The binding site on this death-on-curing family toxin, from a type II toxin-antitoxin system of Thermoactinomycetaceae, posed a problem of mixed chemistry. An 83-residue minibinder had to cover nonpolar patches while accommodating the charged side chains and exposed backbone around them. All structures and outcomes described here were computed, and none was measured in an experiment.

Target sequence: MFKYLSLNDIVTAHLRVMKYTNDMEQAGVLYPERLKSAILRPQAEYFGEELFPTLWDKVGALTQSLIQEHPFNNGNKRTAFACLWLFLNRNGYRLKMSNSDAEEMMVAFTTEDKFKGDDGAKEIGRFLERNSEAIQGVKPATLRNP

Starting binder: MSIEEEIKEILEELLKIYSPPEIVMFLLIKKTEIRMRGVKSKEDKEALKILEKMLKYLLDKEDKDGDFGDDFDIYGGVNFSNN

Here is the predicted structure of the unmutated complex.
């Protein structure tokens, strides 16, 4: 069973990243309905089938929505990174890359055509999978869920 | 009574009716509305300061009662100055 982020998780992440980067002035929600949609997207269904069935598809969909739909006034990349990190950790994985590689990654997820659309969400997920490792002593959600 | 004590009293009353994320969403939306019309008056600047203090109070409360866990290091995370 996958452990999803709630609205509280995401707005708290937004406030945290903005506070710690001394940018609380820029904190704000620009498109509330896009934010609500991003939260629900990992569980989206089409004709009773999940559009994003794997953990990696799900984290890719969430990340894509937060960075490409721009729901916050500012800090969308920072918030998206905090959220993908939290989502993976809550489900038994951690990202393994340097801070500079993570910066380049988030820029690429925003700008490159291969990361757009539903297929792009899955491409984001595959990239995150290749750069993540299971947390030692924790059984990953993908091994236990359908 | 200090402004911080007044903010605490107001937010604690709101928390009896609304969940923390509902209040945070309202404050974040209101902040954006004020900024989009232009911060031109002293009243707008004061309102933004009060909203920011309210958000900080709610964040501090969540950090004491919430669970981001020890595994998240915001300073070890990536700083994206462009957004």
């Amino acid at each position: 069973m996958f452990k999803y982020l709630s609205l509280n998780d995401i707005v708290t992440a937004h406030l945290r990243v903005m506070k710690y980067t001394n940018d609380m002035e820029q904190a704000g929600v620009l498109y509330p309905e896009r934010l609500k949609s991003a939260i629900l997207r990992p569980q989206a269904e089409y004709f009773g089938e999940e559009l994003f069935p794997t953990l990696w598809d799900k984290v890719g969909a969430l990340t894509q929505s937060l960075i490409q739909e721009h729901p916050f006034n500012n800090g969308n990349k920072r918030t998206a990174f905090a959220c993908l990190w939290l989502f993976l950790n809550r489900n038994g994985y951690r990202l393994k890359m340097s801070n500079s590689d993570a910066e380049e990654m988030m820029v690429a997820f925003t700008t490159e055509d291969k990361f757009k659309g539903d297929d792009g969400a899955k491409e984001i997920g595959r990239f995150l999978e290749r750069n993540s490792e299971a947390i030692q002593g924790v059984k990953p959600a993908t091994l236990r869920n359908p | 009574m200090s402004i911080e004590e007044e903010i605490k009293e107001i937010l604690e009353e709101l928390l009896k009716i609304y969940s923390p994320p509902e209040i945070v969403m309202f404050l974040l939306i209101k902040k954006t509305e004020i900024r989009m019309r232009g911060v031109k008056s002293k009243e707008d600047k004061e309102a933004l300061k009060i909203l920011e203090k309210m958000l900080k109070y709610l964040l501090d409360k969540e950090d004491k009662d919430g669970d981001f866990g020890d595994d998240f290091d915001i300073y070890g995370g990536v700083n994206f100055s462009n957004n």

Round 1 tested L55F+D67Q+G77A. Binder L55, in helix 3, had rested on target L15; in the C-terminal loop, D67 had no stable partner and G77 grazed target N99. The variant ranked far worse than the start and could not be placed reliably on the target. A bulky ring at 55 may have crowded the interface, although the loop mutations could also have contributed.

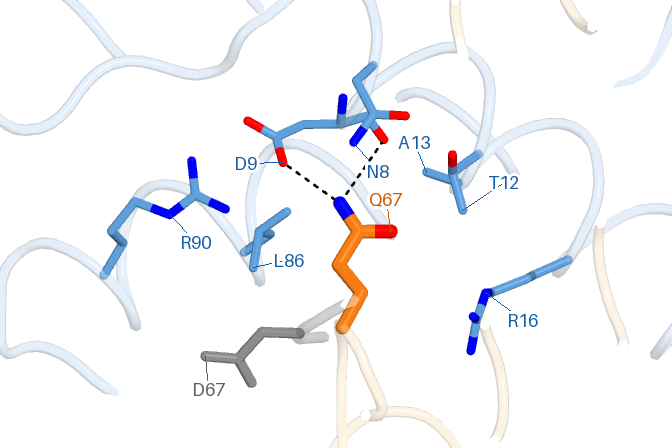
D67Q near target D9, T12 and R16, with the old side chain gray, the new one orange and target residues blue. Each close-up shows one of several predicted models, with close polar atoms joined by dashes; the text goes by what most predictions agree on, which may be fewer bonds.

Round 2 introduced L59I+F68M+N83M. Binder L59 had touched target L15, R16 and K19, F68 had covered target A13, R16 and L86, and terminal N83 had hydrogen-bonded to target H70, G75, N76 and R78. The ranking was essentially unchanged. I59 lost target K19 and M68 kept little contact, but M83 settled against target R78, F81, A102, E103 and M106, perhaps offsetting those losses. The starting design was retained.

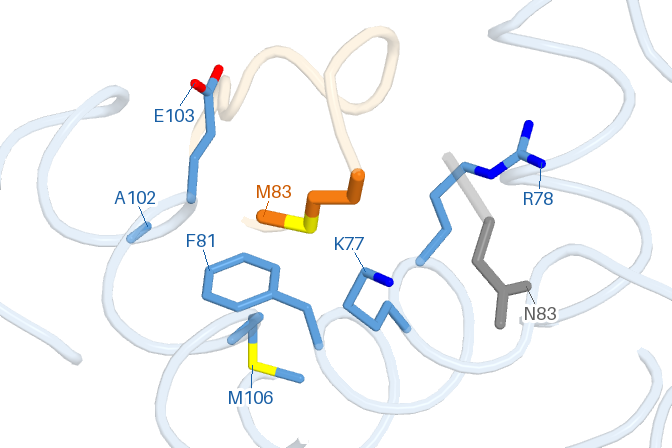
N83M beside target R78, F81 and M106, with the old binder overlaid on the new pose.

In round 3, D63I+N83H replaced a loop aspartate salt-bridged to target R16 and the hydrogen-bonding terminal asparagine. It scored below the start. I63 lay against target T12, and H83 found no lasting partner. Binder D65 took over the bridge to target R16, but apparently did not make up for all the lost polar contacts.

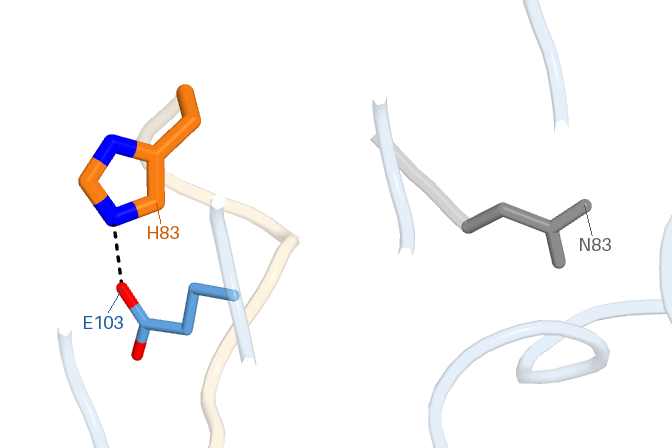
N83H and target E103, with the old binder overlaid on the new pose.

Round 4 combined I23V+V78P. Binder I23, in helix 2, had no persistent target contact, whereas loop residue V78 had touched target F81, N99, A102 and E103. The variant scored about level with the start and was not kept. V23 stayed out of the interface and P78 held those partners except A102, which probably explained the tolerance.

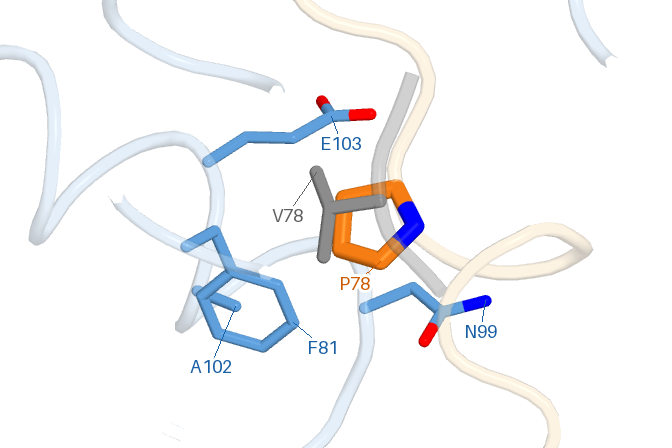
V78P among target F81, N99, A102 and E103.

Round 5 altered helix 2 with I29F+K31R. Binder I29 had lain against target V29 and P32, and K31 had donated hydrogen bonds to the backbone of target M24, E25 and A27. The pair scored far below the start, with no dependable binding geometry. The ring may have been too large, or arginine's flat guanidinium may have fitted poorly among carbonyls that suited lysine's compact ammonium group.

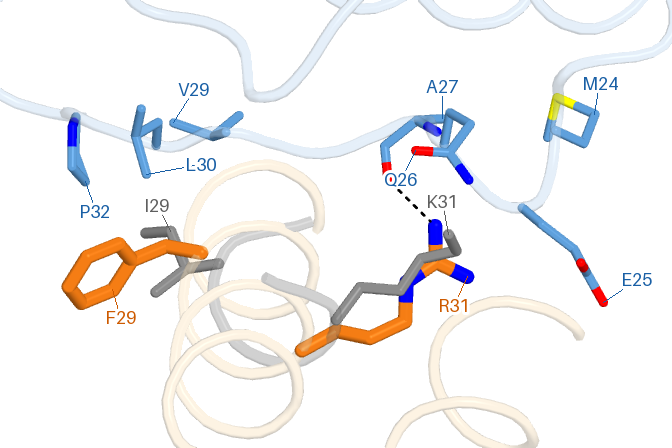
K31R and I29F facing target M24, E25, A27, V29 and P32.

Round 6 applied L28I+L55I+V78I. In helix 2, L28 had nestled against target H14, A27, G28 and V29, sharing a backbone hydrogen bond with V29; binder L55 had met target L15, and V78 the patch around target F81. This design ranked far worse, and its placement was uncertain. Isoleucine is as nonpolar as leucine but branches nearer the backbone, so shape at 28 or 55 was a plausible cause.

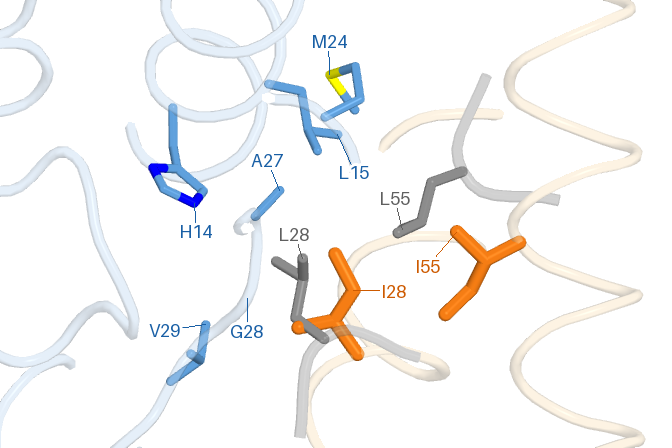
L28I and L55I near target H14, L15 and V29.

In round 7, E52R+I74V+F80W changed a helix 3 contact with target M24, a loop contact with target R16, V17 and Y20, and a ring lying among target K77, R78, F81, A102, E103 and M106. The result ranked worse than the start. R52 gained a salt bridge to target E25, V74 shifted to target W85, and W80 lost target K77. Binder N83 also lost hydrogen bonds, suggesting that disturbance of the loop outweighed the new charge pair.

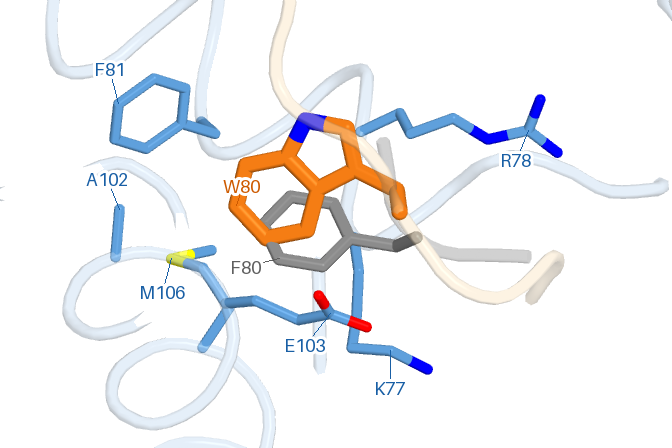
F80W among target K77, R78, F81 and M106.

Round 8 tried I29D+F72M, where binder I29 had covered target V29 and P32 and loop residue F72 had covered target A82 and W85. It scored below the start. D29 only brushed its partners, M72 had no sustained contact, and binder L28 lost its backbone bond to target V29. A carboxylate and a flexible thioether probably covered these nonpolar surfaces less well.

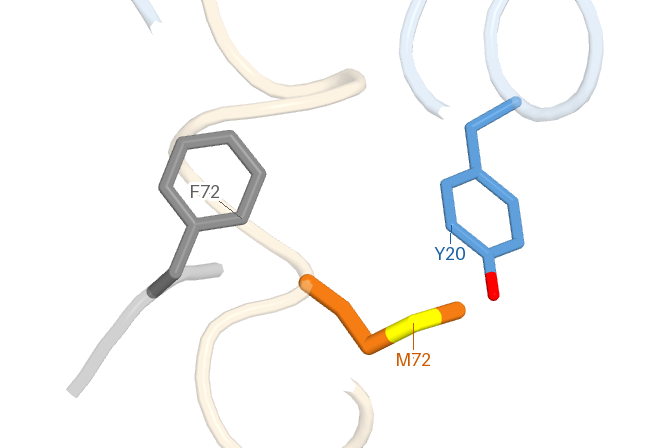
F72M and target Y20, with the old binder overlaid on the new pose.

Round 9 made M25Y+L55T. From helix 2, M25 had reached target L7, V11, V29, P32 and L35, while binder L55 had covered target L15. The design fell far below the start. Y25 missed target P32 and L35, T55 only skimmed target L15 and M24, and the backbone bond of binder L28 disappeared. Rigid tyrosine seemingly could not follow the pocket as methionine had, and threonine may have been too short.

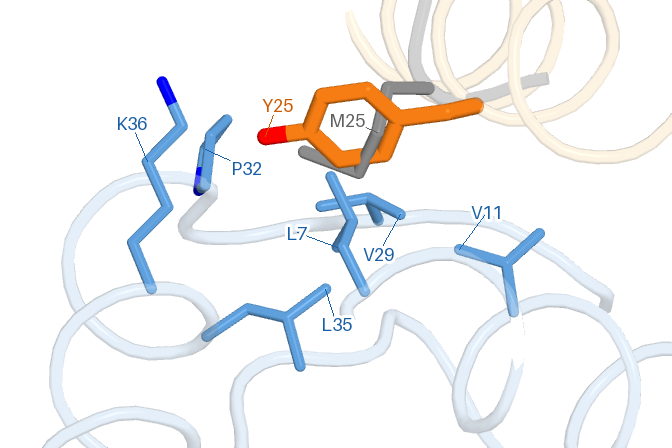
M25Y among target L7, V11, V29, P32 and L35.

Round 10 brought K31M+R35E+L55Q. Binder K31 had bonded to the target backbone, R35 in the same helix had lightly touched target E25, Q26 and N73, and L55 had met target L15. The variant ranked far worse and gave no trustworthy pose. Any of the mutations could have been responsible: methionine cannot replace lysine's hydrogen bonds, glutamate might repel target E25, and glutamine makes a nonpolar contact polar.

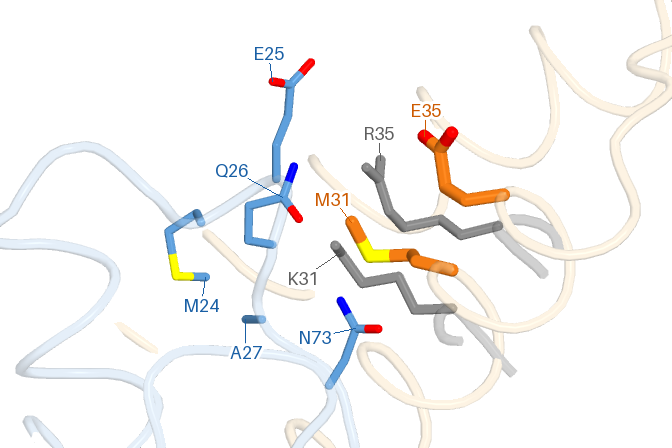
K31M and R35E near target M24, E25, Q26 and N73, with the variant overlaid on the earlier pose.

Round 11 examined P21Y+D63Y+F72V. In helix 2, P21 had touched target L7 and N8; D63 had paired with target R16, and F72 had covered target A82 and W85. This combination ranked worse than the start. Y21 kept only target N8, V72 kept only target W85, and Y63 traded its salt bridge for a hydrogen bond to target N8 and contact with T12. Thinner packing may have been costly, as may the approach of binder D67 to like-charged target D9.

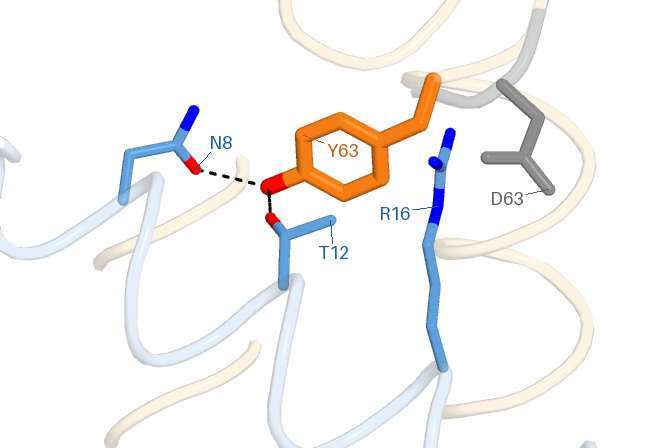
D63Y near target N8, T12 and R16.

In round 12, L28N+I74L replaced the leucine seated between target H14 and V29 and the isoleucine beside target R16, V17 and Y20. It scored far below the start, and no reliable complex emerged. Together with round 6, this suggested that position 28 needed leucine's shape and nonpolar character, though neither round isolated it.

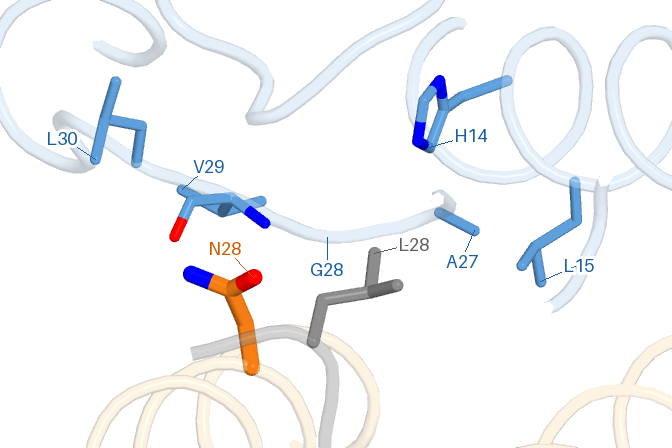
L28N near target H14, A27, G28 and V29, with the variant overlaid on the earlier pose.

Round 13 paired T32I+L59M. Binder T32, in helix 2, had touched target V29 and L30 and hydrogen-bonded to the backbone of the former; L59 had spanned target L15, R16 and K19. The ranking was far worse, with the binder's position unresolved. Loss of the threonine hydroxyl was a likely reason, but an effect of M59 could not be excluded.

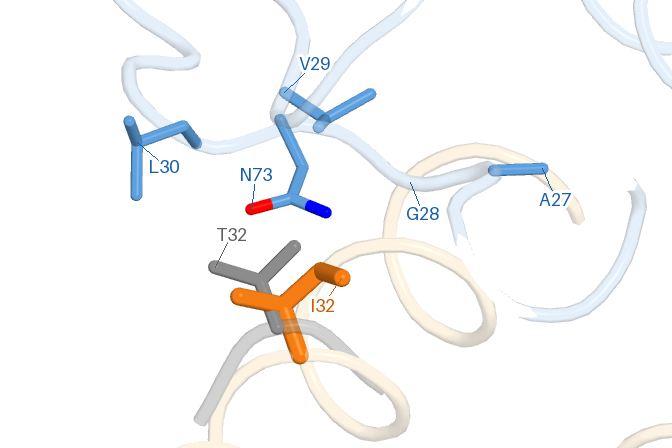
T32I beside target V29, L30 and N73.

Round 14 tested P21A+D73P. Binder P21 had contacted target L7 and N8, and loop residue D73 had scarcely reached target W85. The variant ranked better and became the best design so far. A21 kept the same partners, while P73 lay against target F81 and W85. Binder F68 gained a backbone hydrogen bond to target W85 and D71 a salt bridge to target R94, although V78 lost some packing. Proline may have stiffened the loop while offering those aromatic rings a nonpolar face, but its effect could not be separated from alanine's.

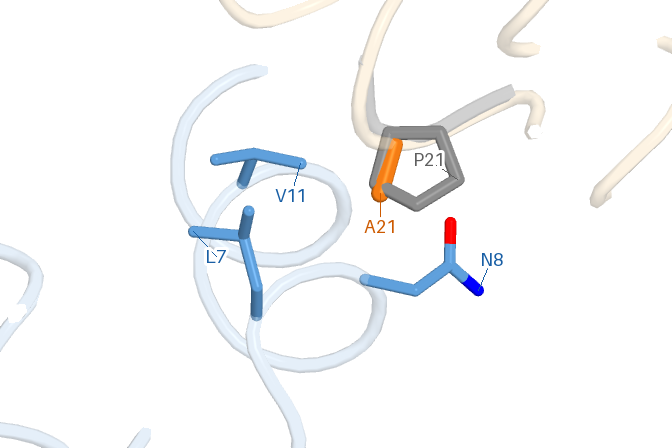
P21A near target L7, N8 and V11.

Round 15 added I29F+D71I+V78N to that design. Binder I29 had touched target V29 and P32, D71 had met target W85 and paired with R94, and V78 had touched target N99 and E103. The result scored far below the best design so far. F29 retained only target P32, and neither I71 nor N78 held a steady contact. The ring at 29, also present in round 5, may have fitted poorly, though the loosened loop could have mattered as much.

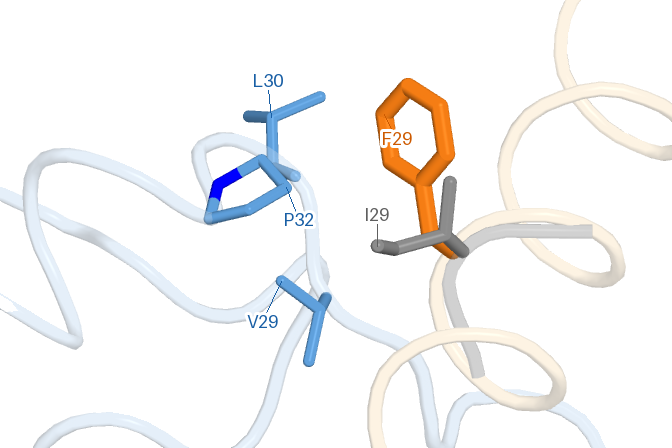
I29F beside target V29, L30 and P32.

Round 16 applied P20Y+D67Y+V78P to the round 14 design. P20, in helix 2, had grazed target N8, D67 had grazed target L86, and V78 had rested on target N99 and E103. The variant scored above the best design so far and replaced it. Binder Y20 packed against target N8 and hydrogen-bonded to T12, while Y67 covered target D9 and T12 and hydrogen-bonded to D9. P78 hardly touched target E103, and F68 lost its bond to target W85. The tyrosines plausibly helped by combining ring packing with hydroxyl bonds, and removing an acid near target D9 may have contributed.

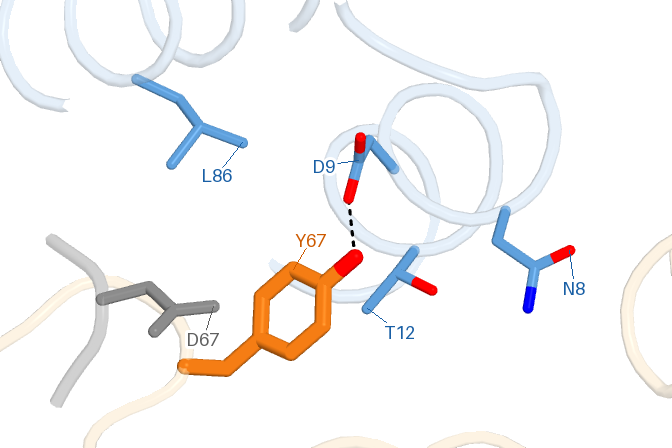
D67Y near target N8, D9, T12 and L86.

The best design overall came from round 16, carried P20Y+P21A+D67Y+D73P+V78P, and ranked better than the start, with a confidently predicted interface.

Final binder: MSIEEEIKEILEELLKIYSYAEIVMFLLIKKTEIRMRGVKSKEDKEALKILEKMLKYLLDKEDKDGYFGDDFPIYGGPNFSNN

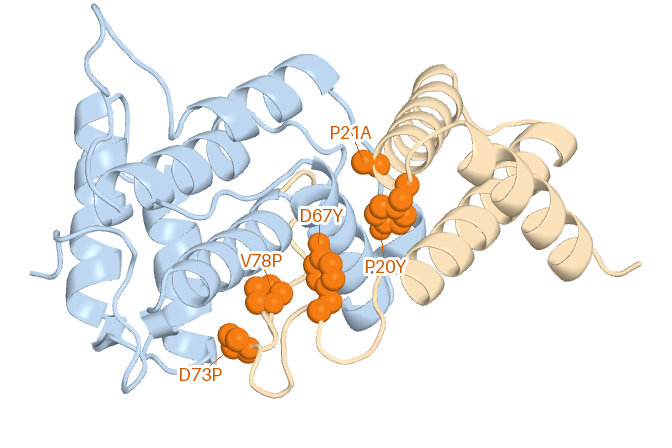
The final complex, with the target pale blue, the binder pale orange and side chains that differ from the start as orange spheres.

The predictions favored a binder whose helix 2 placed flexible M25 among target L7, V11, P32 and L35, set aliphatic L28 and I29 around target V29, and satisfied nearby target backbone with K31 and T32. They also favored keeping binder L55 on target L15, an acid at 63 facing target R16, and an aromatic ring at 72 against target A82 and W85. Gains came at the margins, with alanine at 21 alongside proline at 73, and with tyrosines at 20 and 67 near target N8, D9 and T12. Valine at 23 and proline at 78 were tolerated. Because mutations always came in groups, individual assignments remained inferences, but the predictions argued against rings at 25 or 29, an acid at 29, replacing either L28 or L55, and altering the hydrogen-bond donors at 31 and 32.